# Mutations in a minibinder against a Pirellulales carboxypeptidase regulatory-like domain

The starting design was a 69-residue helical minibinder, modelled against a carboxypeptidase regulatory-like domain-containing protein from Pirellulales. All structures and changes in binding described here were computed, not measured.

Target: MARWLLIIAAALMAGCGGGDGAMQVTGVVTDAGGTPIPCEGGMILFQPATTGESTSGKHATGEVKPDGTFTMMTRIPGDGMQQGQYKVVLQLWKNYDKQELAVPKKYGDAATTPLEATVDGDHTHFEFKVEP

Starting design: SSEFRKAFLGGDKKLIAAIEKFISLMSGKPPEPAYKQILAALWAIRADKDVKDPEEEAEEIVEEFAKQQ

This is the structural model for those sequences.
């Protein structure tokens, strides 16, 4: 009986054929010294890098909490995100009502952001050090 | 605020209607984490040029978020 259980567990992991490659991805945003940036929170977007036919992944997003932590989702909380290479777009808000950013505008545009991430089985937690 | 989410969604009337539907489904008081997360999901739809029907996708996401609450 025990030998059969091990085989069943392996088969379940192998049965997903690539349609089920969602990863649980988390991270934290800090200044260069590793300290949370004072903010009311924000949002982070992993946008698939534009490459030829080898581009993979789908846009994924997350709320960035005031302590800088985030968890990625593709559609709804908990569904994770696909493996791939991403540009990382970030908006942290010092004040939502005044619409004051806590980090430079360059992070908020895929064309100007210096942030990148490769999501795979070995890289599912990211630390982004940004200029406040 | 209504001004912030309009600016955040780039004035896209369909995405604005979707977040307003979510707020209504939550009786005008969505939990703050859910509100922030659905804004992030709609932001991803706006950013993704390959979405065939952004309005349909946004409505499906709104309904899925509401079920989780």
């Amino acid at each position: 009986m025990a030998r059969w259980l091990l085989i069943i567990a392996a088969a379940l992991m192998a049965g997903c054929g690539g349609g089920d490659g969602a990863m649980q991805v988390t991270g934290v945003v800090t200044d260069a010294g590793g300290t949370p940036i004072p903010c009311e929170g924000g949002m982070i977007l992993f946008q698939p890098a534009t490459t030829g036919e080898s581009t993979s992944g789908k846009h994924a997003t997350g709320e960035v909490k005031p302590d800088g932590t985030f968890t990625m989702m593709t559609r709804i909380p908990g569904d994770g995100m696909q493996q791939g290479q991403y540009k990382v777009v970030l908006q942290l808000w010092k004040n939502y009502d005044k619409q004051e950013l806590a980090v430079p505008k360059k992070y908020g545009d895929a064309a100007t952001t210096p942030l990148e991430a490769t999501v795979d089985g070995d890289h599912t937690h990211f630390e982004f050090k940004v200029e406040p | 605020s209504s001004e912030f989410r309009k600016a955040f969604l780039g004035g896209d009337k369909k995405l604005i209607a979707a977040i307003e539907k979510f707020i209504s489904l939550m009786s005008g008081k969505p939990p703050e984490p859910a509100y922030k997360q659905i804004l992030a999901a709609l932001w991803a739809i706006r950013a993704d040029k390959d979405v065939k029907d952004p309005e349909e996708e946004a409505e499906e996401i709104v309904e899925e978020f509401a079920k989780q609450q």

Binder helix 3 lay across the target's strands, with A40 against target M43 and T61, and W43 against target M43, I44, L45 and V89. From helix 1, F4 reached target W93, Y96 and Q99, and F8 met target M43. Helix 4 faced the target loop spanning M73 to P77, where binder E57, E60 and E64 formed salt bridges with target R75. Each new design was made from, and compared with, the best so far, called the working design.

## 1. L39A, A40S and E60K

Binder L39 and A40 both packed on target M43, and A40 also met target T61, with a backbone hydrogen bond. E60 paired with target R75. With L39A, A40S and E60K, predicted binding weakened sharply. No reliable pose emerged. Lost nonpolar surface and a positive charge beside arginine were both plausible causes.

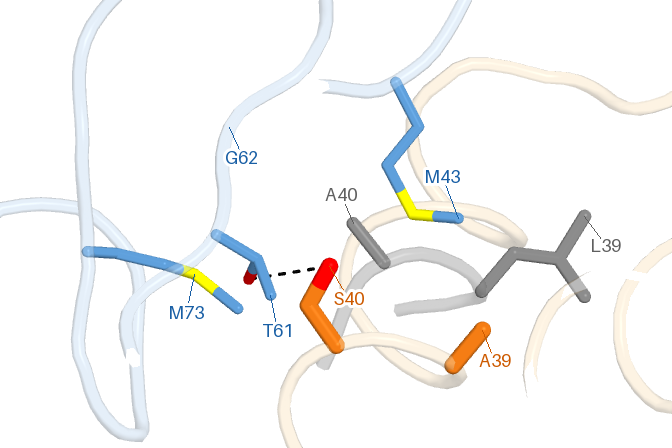
A40S and L39A near target M43, T61, G62 and M73, with old side chains gray, new ones orange and target residues blue. Throughout, dashed lines are the polar contacts of just the one model drawn; the text counts only contacts that most of the models share.

## 2. Q37G and W43L

Binder Q37 rested on target M73 and P77, while W43 covered target M43, I44, L45 and V89. After Q37G and W43L, affinity was expected to decrease. The complex could not be modelled with confidence. Glycine tends to destabilize helices and leucine covers less surface than tryptophan, so either may have contributed.

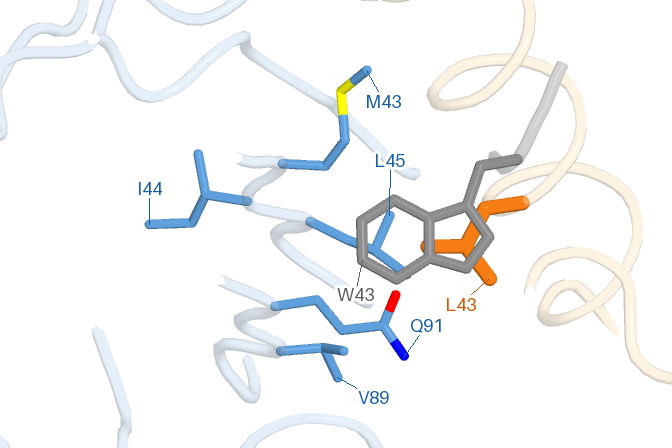
W43L beside target M43, I44, L45, V89 and Q91.

## 3. Q37N and E57D

These mutations shortened binder Q37, which lay on target M73 and P77, and E57, which paired with target R75. Against the working design, the variant was predicted to be a much poorer binder. Its placement was uncertain. Both substitutions preserved the functional group, suggesting that reach or helix stability had suffered.

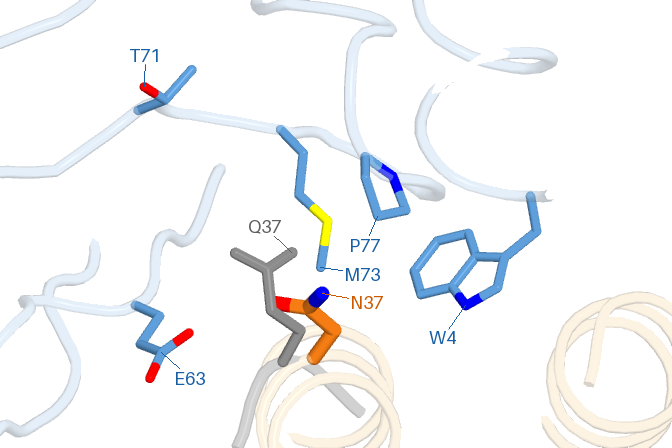
Q37N among target W4, E63, T71, M73 and P77.

## 4. K36Y, K49P and I61V

Binder K36 packed on target M43, E63 and Y96. K49, in a loop, had no consistent contact, and I61 grazed target R75. Carrying K36Y, K49P and I61V, the binder was predicted to bind far more strongly, and it became the working design.

Y36 lay against target E63 and Y96, P49 brushed target H59, and V61 still grazed target R75. Binder F4 gained packing on target M43, and S1 a hydrogen bond to target D97. An aromatic ring may have suited the surface beside target Y96, and proline may have stiffened the loop, but this design did not separate the effects.

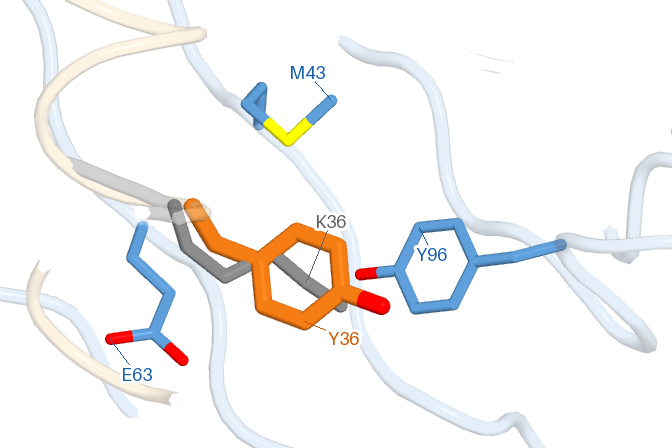
K36Y with target M43, E63 and Y96.

## 5. F4L, Y36R and Q68E

Binder F4 touched target M43, W93 and Y96, and Y36 touched target E63 and Y96. Q68 packed on target I76 and hydrogen-bonded to the backbone of target P77. Together, F4L, Y36R and Q68E greatly weakened modelled binding.

L4 retained only target Y96, R36 formed a salt bridge with target E63 but left Y96, and E68 disengaged. The hydrogen bond from binder S1 also disappeared. The salt bridge and new packing by binder E3, A7 and Q37 apparently did not compensate.

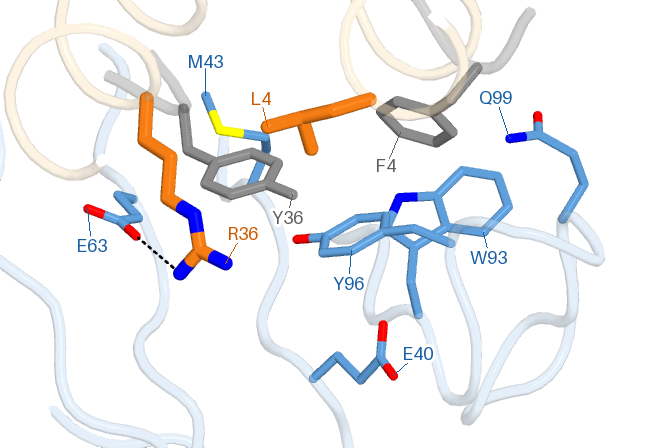
Y36R and F4L near target E40, M43, E63, W93, Y96 and Q99.

## 6. S24E and E60D

Binder S24, on helix 2, lay outside the interface, whereas E60 formed a salt bridge with target R75. With S24E and E60D, predicted binding improved, and both were carried forward.

E24 made no lasting contact, D60 only skimmed target R75, and binder Q68 stopped packing on target I76. The contacts did not explain the gain, but the salt bridge from position 60 appeared dispensable.

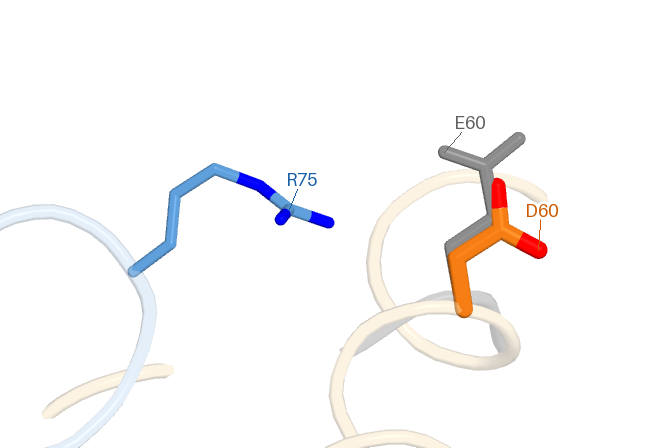
E60D next to target R75.

## 7. Y36I

The ring of binder Y36 sat against target E63 and Y96. Upon Y36I, affinity was expected to fall steeply.

I36 kept those partners and added target M43, but binder A40 lost target G62, and Q68 lost its hydrogen bond to target P77. Hydrophobicity alone seemed insufficient here, and the branched side chain may have seated the helix differently from a flat ring.

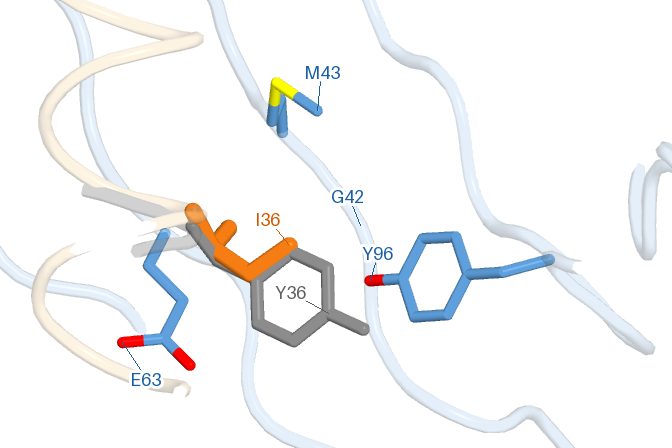
Y36I beside target G42, M43, E63 and Y96.

## 8. F4W, Q37Y and F65N

Binder F4 packed on target M43, W93 and Y96. Q37 lightly touched target E63, M73 and P77, and F65 covered target M73, I76 and P77. Relative to the working design, F4W, Q37Y and F65N gave a far poorer predicted binder. No dependable pose was found. The larger rings may have crowded the interface, and asparagine probably matched the nonpolar loop residues poorly.

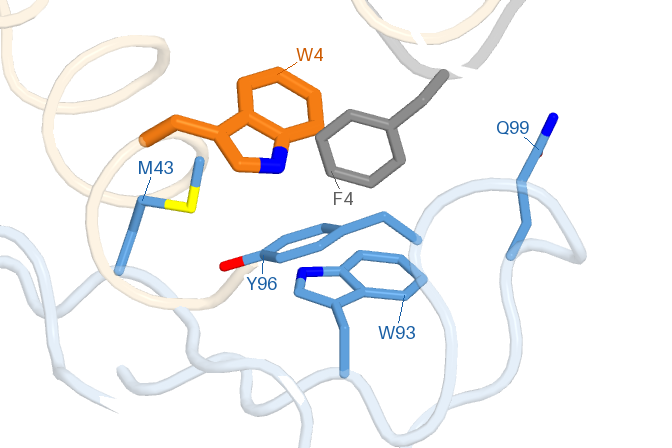
F4W, superposed on the earlier design's pose, with target M43, W93, Y96 and Q99.

## 9. A47D and D60E

Binder A47 made a backbone hydrogen bond to target H59, and D60 skimmed target R75. Edited by A47D and D60E, the binder was expected to bind much less strongly. The model did not settle on a pose. Since glutamate at position 60 had been accommodated earlier, the new charge near target L45 was the likelier cause, although it was not isolated.

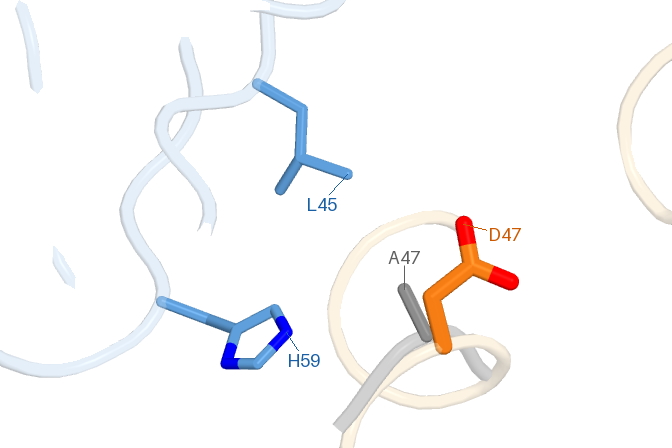
A47D, superposed on the earlier design's pose, near target L45 and H59.

## 10. E3Q, E57D and E64Q

Binder E3 brushed target Q99. E57 and E64 both formed salt bridges with target R75, and E64 also packed on target I76. The combination of E3Q, E57D and E64Q markedly weakened computed binding.

The binder shifted, leaving Q3 and D57 without regular partners and Q64 grazing target L5. The S1 hydrogen bond was lost too. Removing both salt bridges at once may have released helix 4 from the loop.

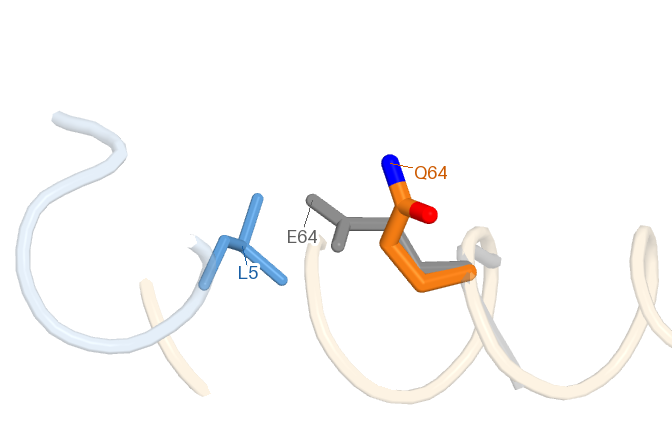
E64Q near target L5, with the old binder superposed on the new pose.

## 11. F8K, Y36K and F65V

Three aromatic binder residues were replaced: F8 on target M43, Y36 on target E63 and Y96, and F65 on target M73, I76 and P77. With F8K, Y36K and F65V, predicted binding dropped substantially.

K8 left the interface, K36 gained a salt bridge to target E63 but lost Y96, and V65 reached only target I76. Binder F4 also lost target M43, and A40 stopped packing on target T61. As in design 5, a charge pair apparently could not offset reduced packing.

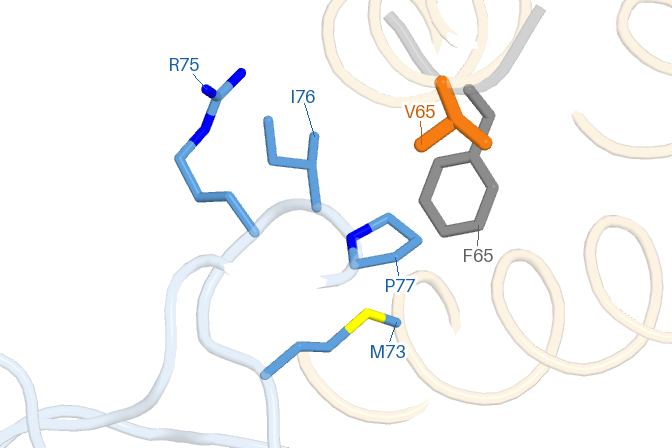
F65V beside target M73, R75, I76 and P77.

## 12. I38L

Binder I38, on helix 3, had no sustained contact with the target. After I38L, affinity was predicted to increase, and this became the working design.

L38 also stayed off the target. Binder Q68 gained packing on target P77, while W43 lost a contact with target Q91 and E64 its salt bridge with target R75. These changes offered no clear explanation. Leucine favors helices more than isoleucine does and may have improved the binder's own fold.

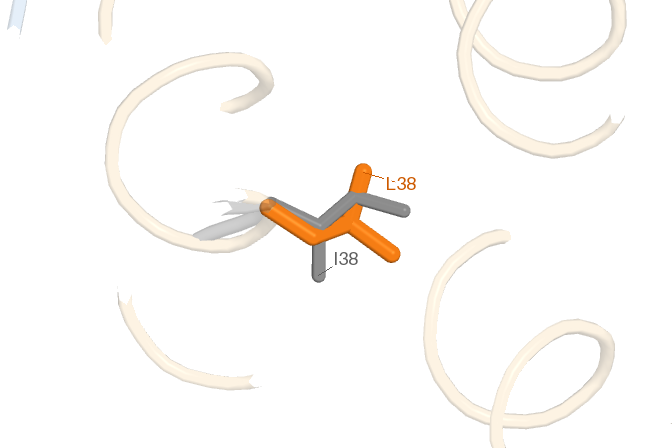
I38L, with no target residue close enough to be drawn.

## 13. A40L and W43V

Binder A40 fitted against target M43, T61 and G62, and W43 spanned target M43, I44, L45 and V89. Against the working design, A40L with W43V was predicted to make a far poorer binder. No trustworthy pose resulted. Leucine may have been too large for the close approach at position 40, and valine too small to replace tryptophan.

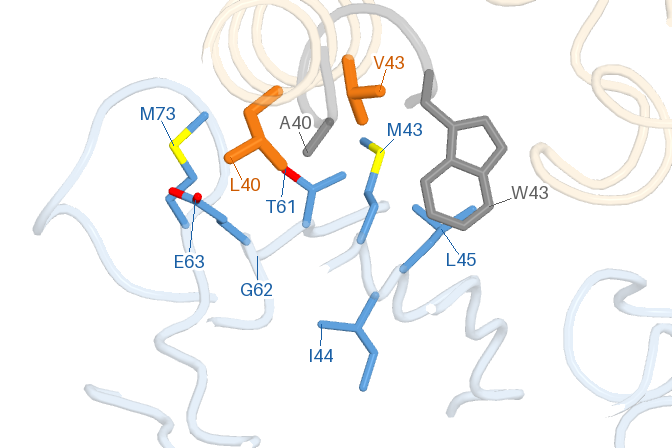
A40L and W43V among target M43, I44, L45, T61, G62, E63 and M73.

## 14. Y36K, W43L and P49K

Binder Y36 contacted target E63 and Y96, W43 covered the nonpolar strand patch, and P49 brushed target H59. Given Y36K, W43L and P49K, the binder was expected to bind far less strongly.

K36 kept only target E63, L43 kept only target L45, and K49 had no stable partner. Binder F4 and Q68 also lost packing. Leucine appeared unable to span the patch, though its share of the decline was unresolved.

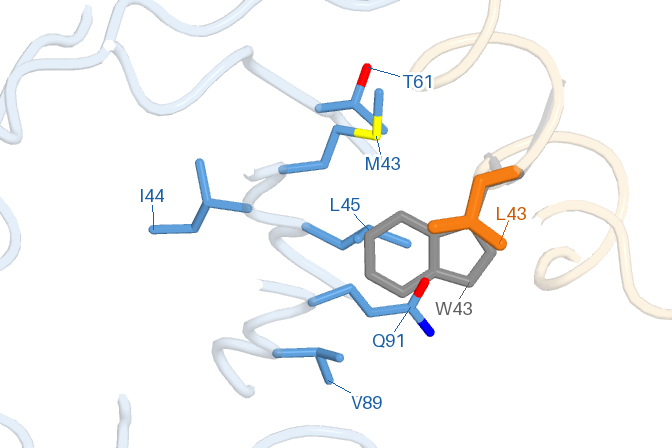
W43L with target M43, I44, L45, T61, V89 and Q91.

## 15. F65W

Binder F65 packed on target M73, I76 and P77. On its own, F65W severely weakened predicted binding. The variant could not be placed reliably. Tryptophan retained aromatic character, so its greater bulk or different shape probably did not fit against the loop.

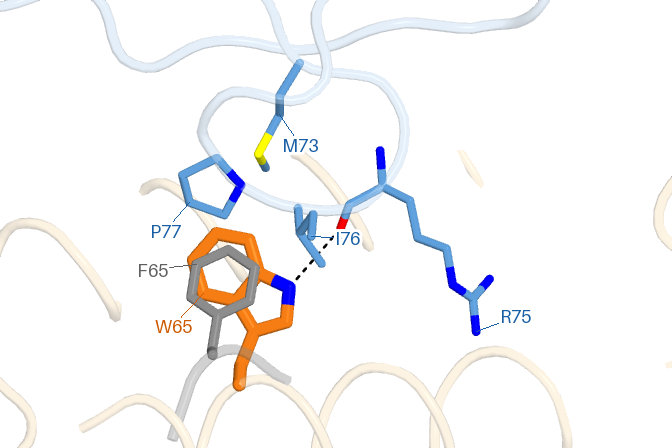
F65W near target M73, R75, I76 and P77.

## 16. Y36K

This mutation restored the starting lysine in place of binder Y36, which lay on target E63 and Y96. With Y36K, modelled binding weakened.

K36 touched the same partners, and binder Q37 gained target P77. However, the S1 hydrogen bond and the packing of F4 on target M43, both acquired in design 4, disappeared, as did the packing of Q68 on target P77. This supported a contribution from tyrosine itself, perhaps through positioning helix 1.

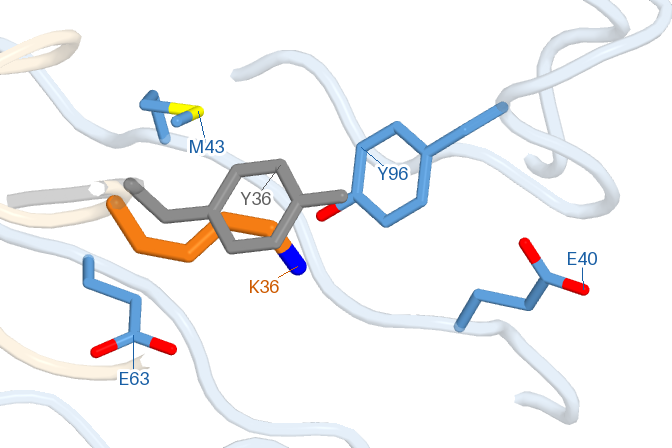
Y36K beside target E40, M43, E63 and Y96.

## 17. P33A

Binder P33, early in helix 3, made only glancing contact with target E63. After P33A, affinity was expected to stay about the same, and the mutation was not retained. A33 touched target E63 just as lightly, suggesting that the proline ring mattered little.

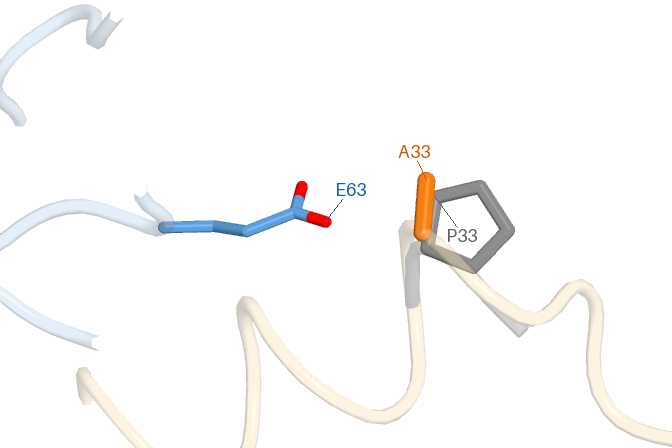
P33A next to target E63.

## 18. W43L and A47F

Binder W43 packed on target M43, I44, L45 and V89, while A47 lightly touched target L45 and H59. Compared with the working design, W43L and A47F yielded a much poorer predicted binder. The pose was unresolved. A ring one helical turn away apparently could not stand in for tryptophan and may itself have caused crowding.

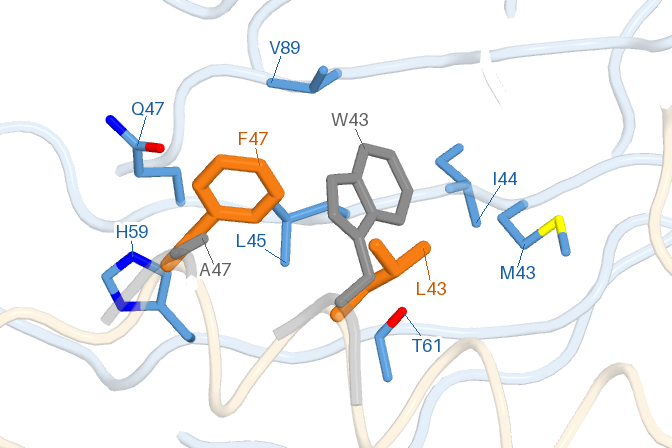
W43L and A47F, superposed on the earlier design's pose, with target M43, I44, L45, Q47, H59, T61 and V89.

## Final design

Design 12 was the best overall, carrying S24E, K36Y, I38L, K49P, E60D and I61V. It was predicted to bind far better than the starting design, with a confidently modelled interface.

Final sequence: SSEFRKAFLGGDKKLIAAIEKFIELMSGKPPEPAYYQLLAALWAIRADPDVKDPEEEAEDVVEEFAKQQ

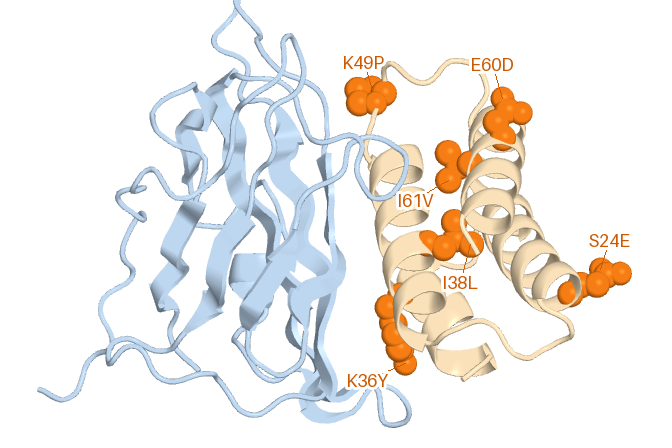
The final complex, with the target pale blue, the binder pale orange and side chains that differ from the start as orange spheres.

## What the predictions favored

The predictions favored aromatic packing around a small central residue. Binder W43 covered target M43, I44, L45 and V89, while A40 lay close to target T61 and G62. F4 and F8 also enclosed target M43, with F4 extending to target W93 and Y96. Alanine was retained at position 47. These preferences rested on contacts and combined mutations.

Single mutations gave firmer evidence for tyrosine over isoleucine or lysine at position 36, beside target E63 and Y96, and for phenylalanine over tryptophan at position 65, against target M73, I76 and P77. Off the interface, leucine was preferred to isoleucine at position 38.

Among polar contacts, the final design kept binder E57 paired with target R75, and hydrogen bonds from S1 to target D97 and Q68 to the backbone of target P77. The salt bridges from positions 60 and 64 were lost in favorable steps. The predictions argued against stripping all such bridges from target R75, shrinking W43, adding bulk or charge at positions 40 and 47, or trading aromatic packing for a salt bridge with target E63.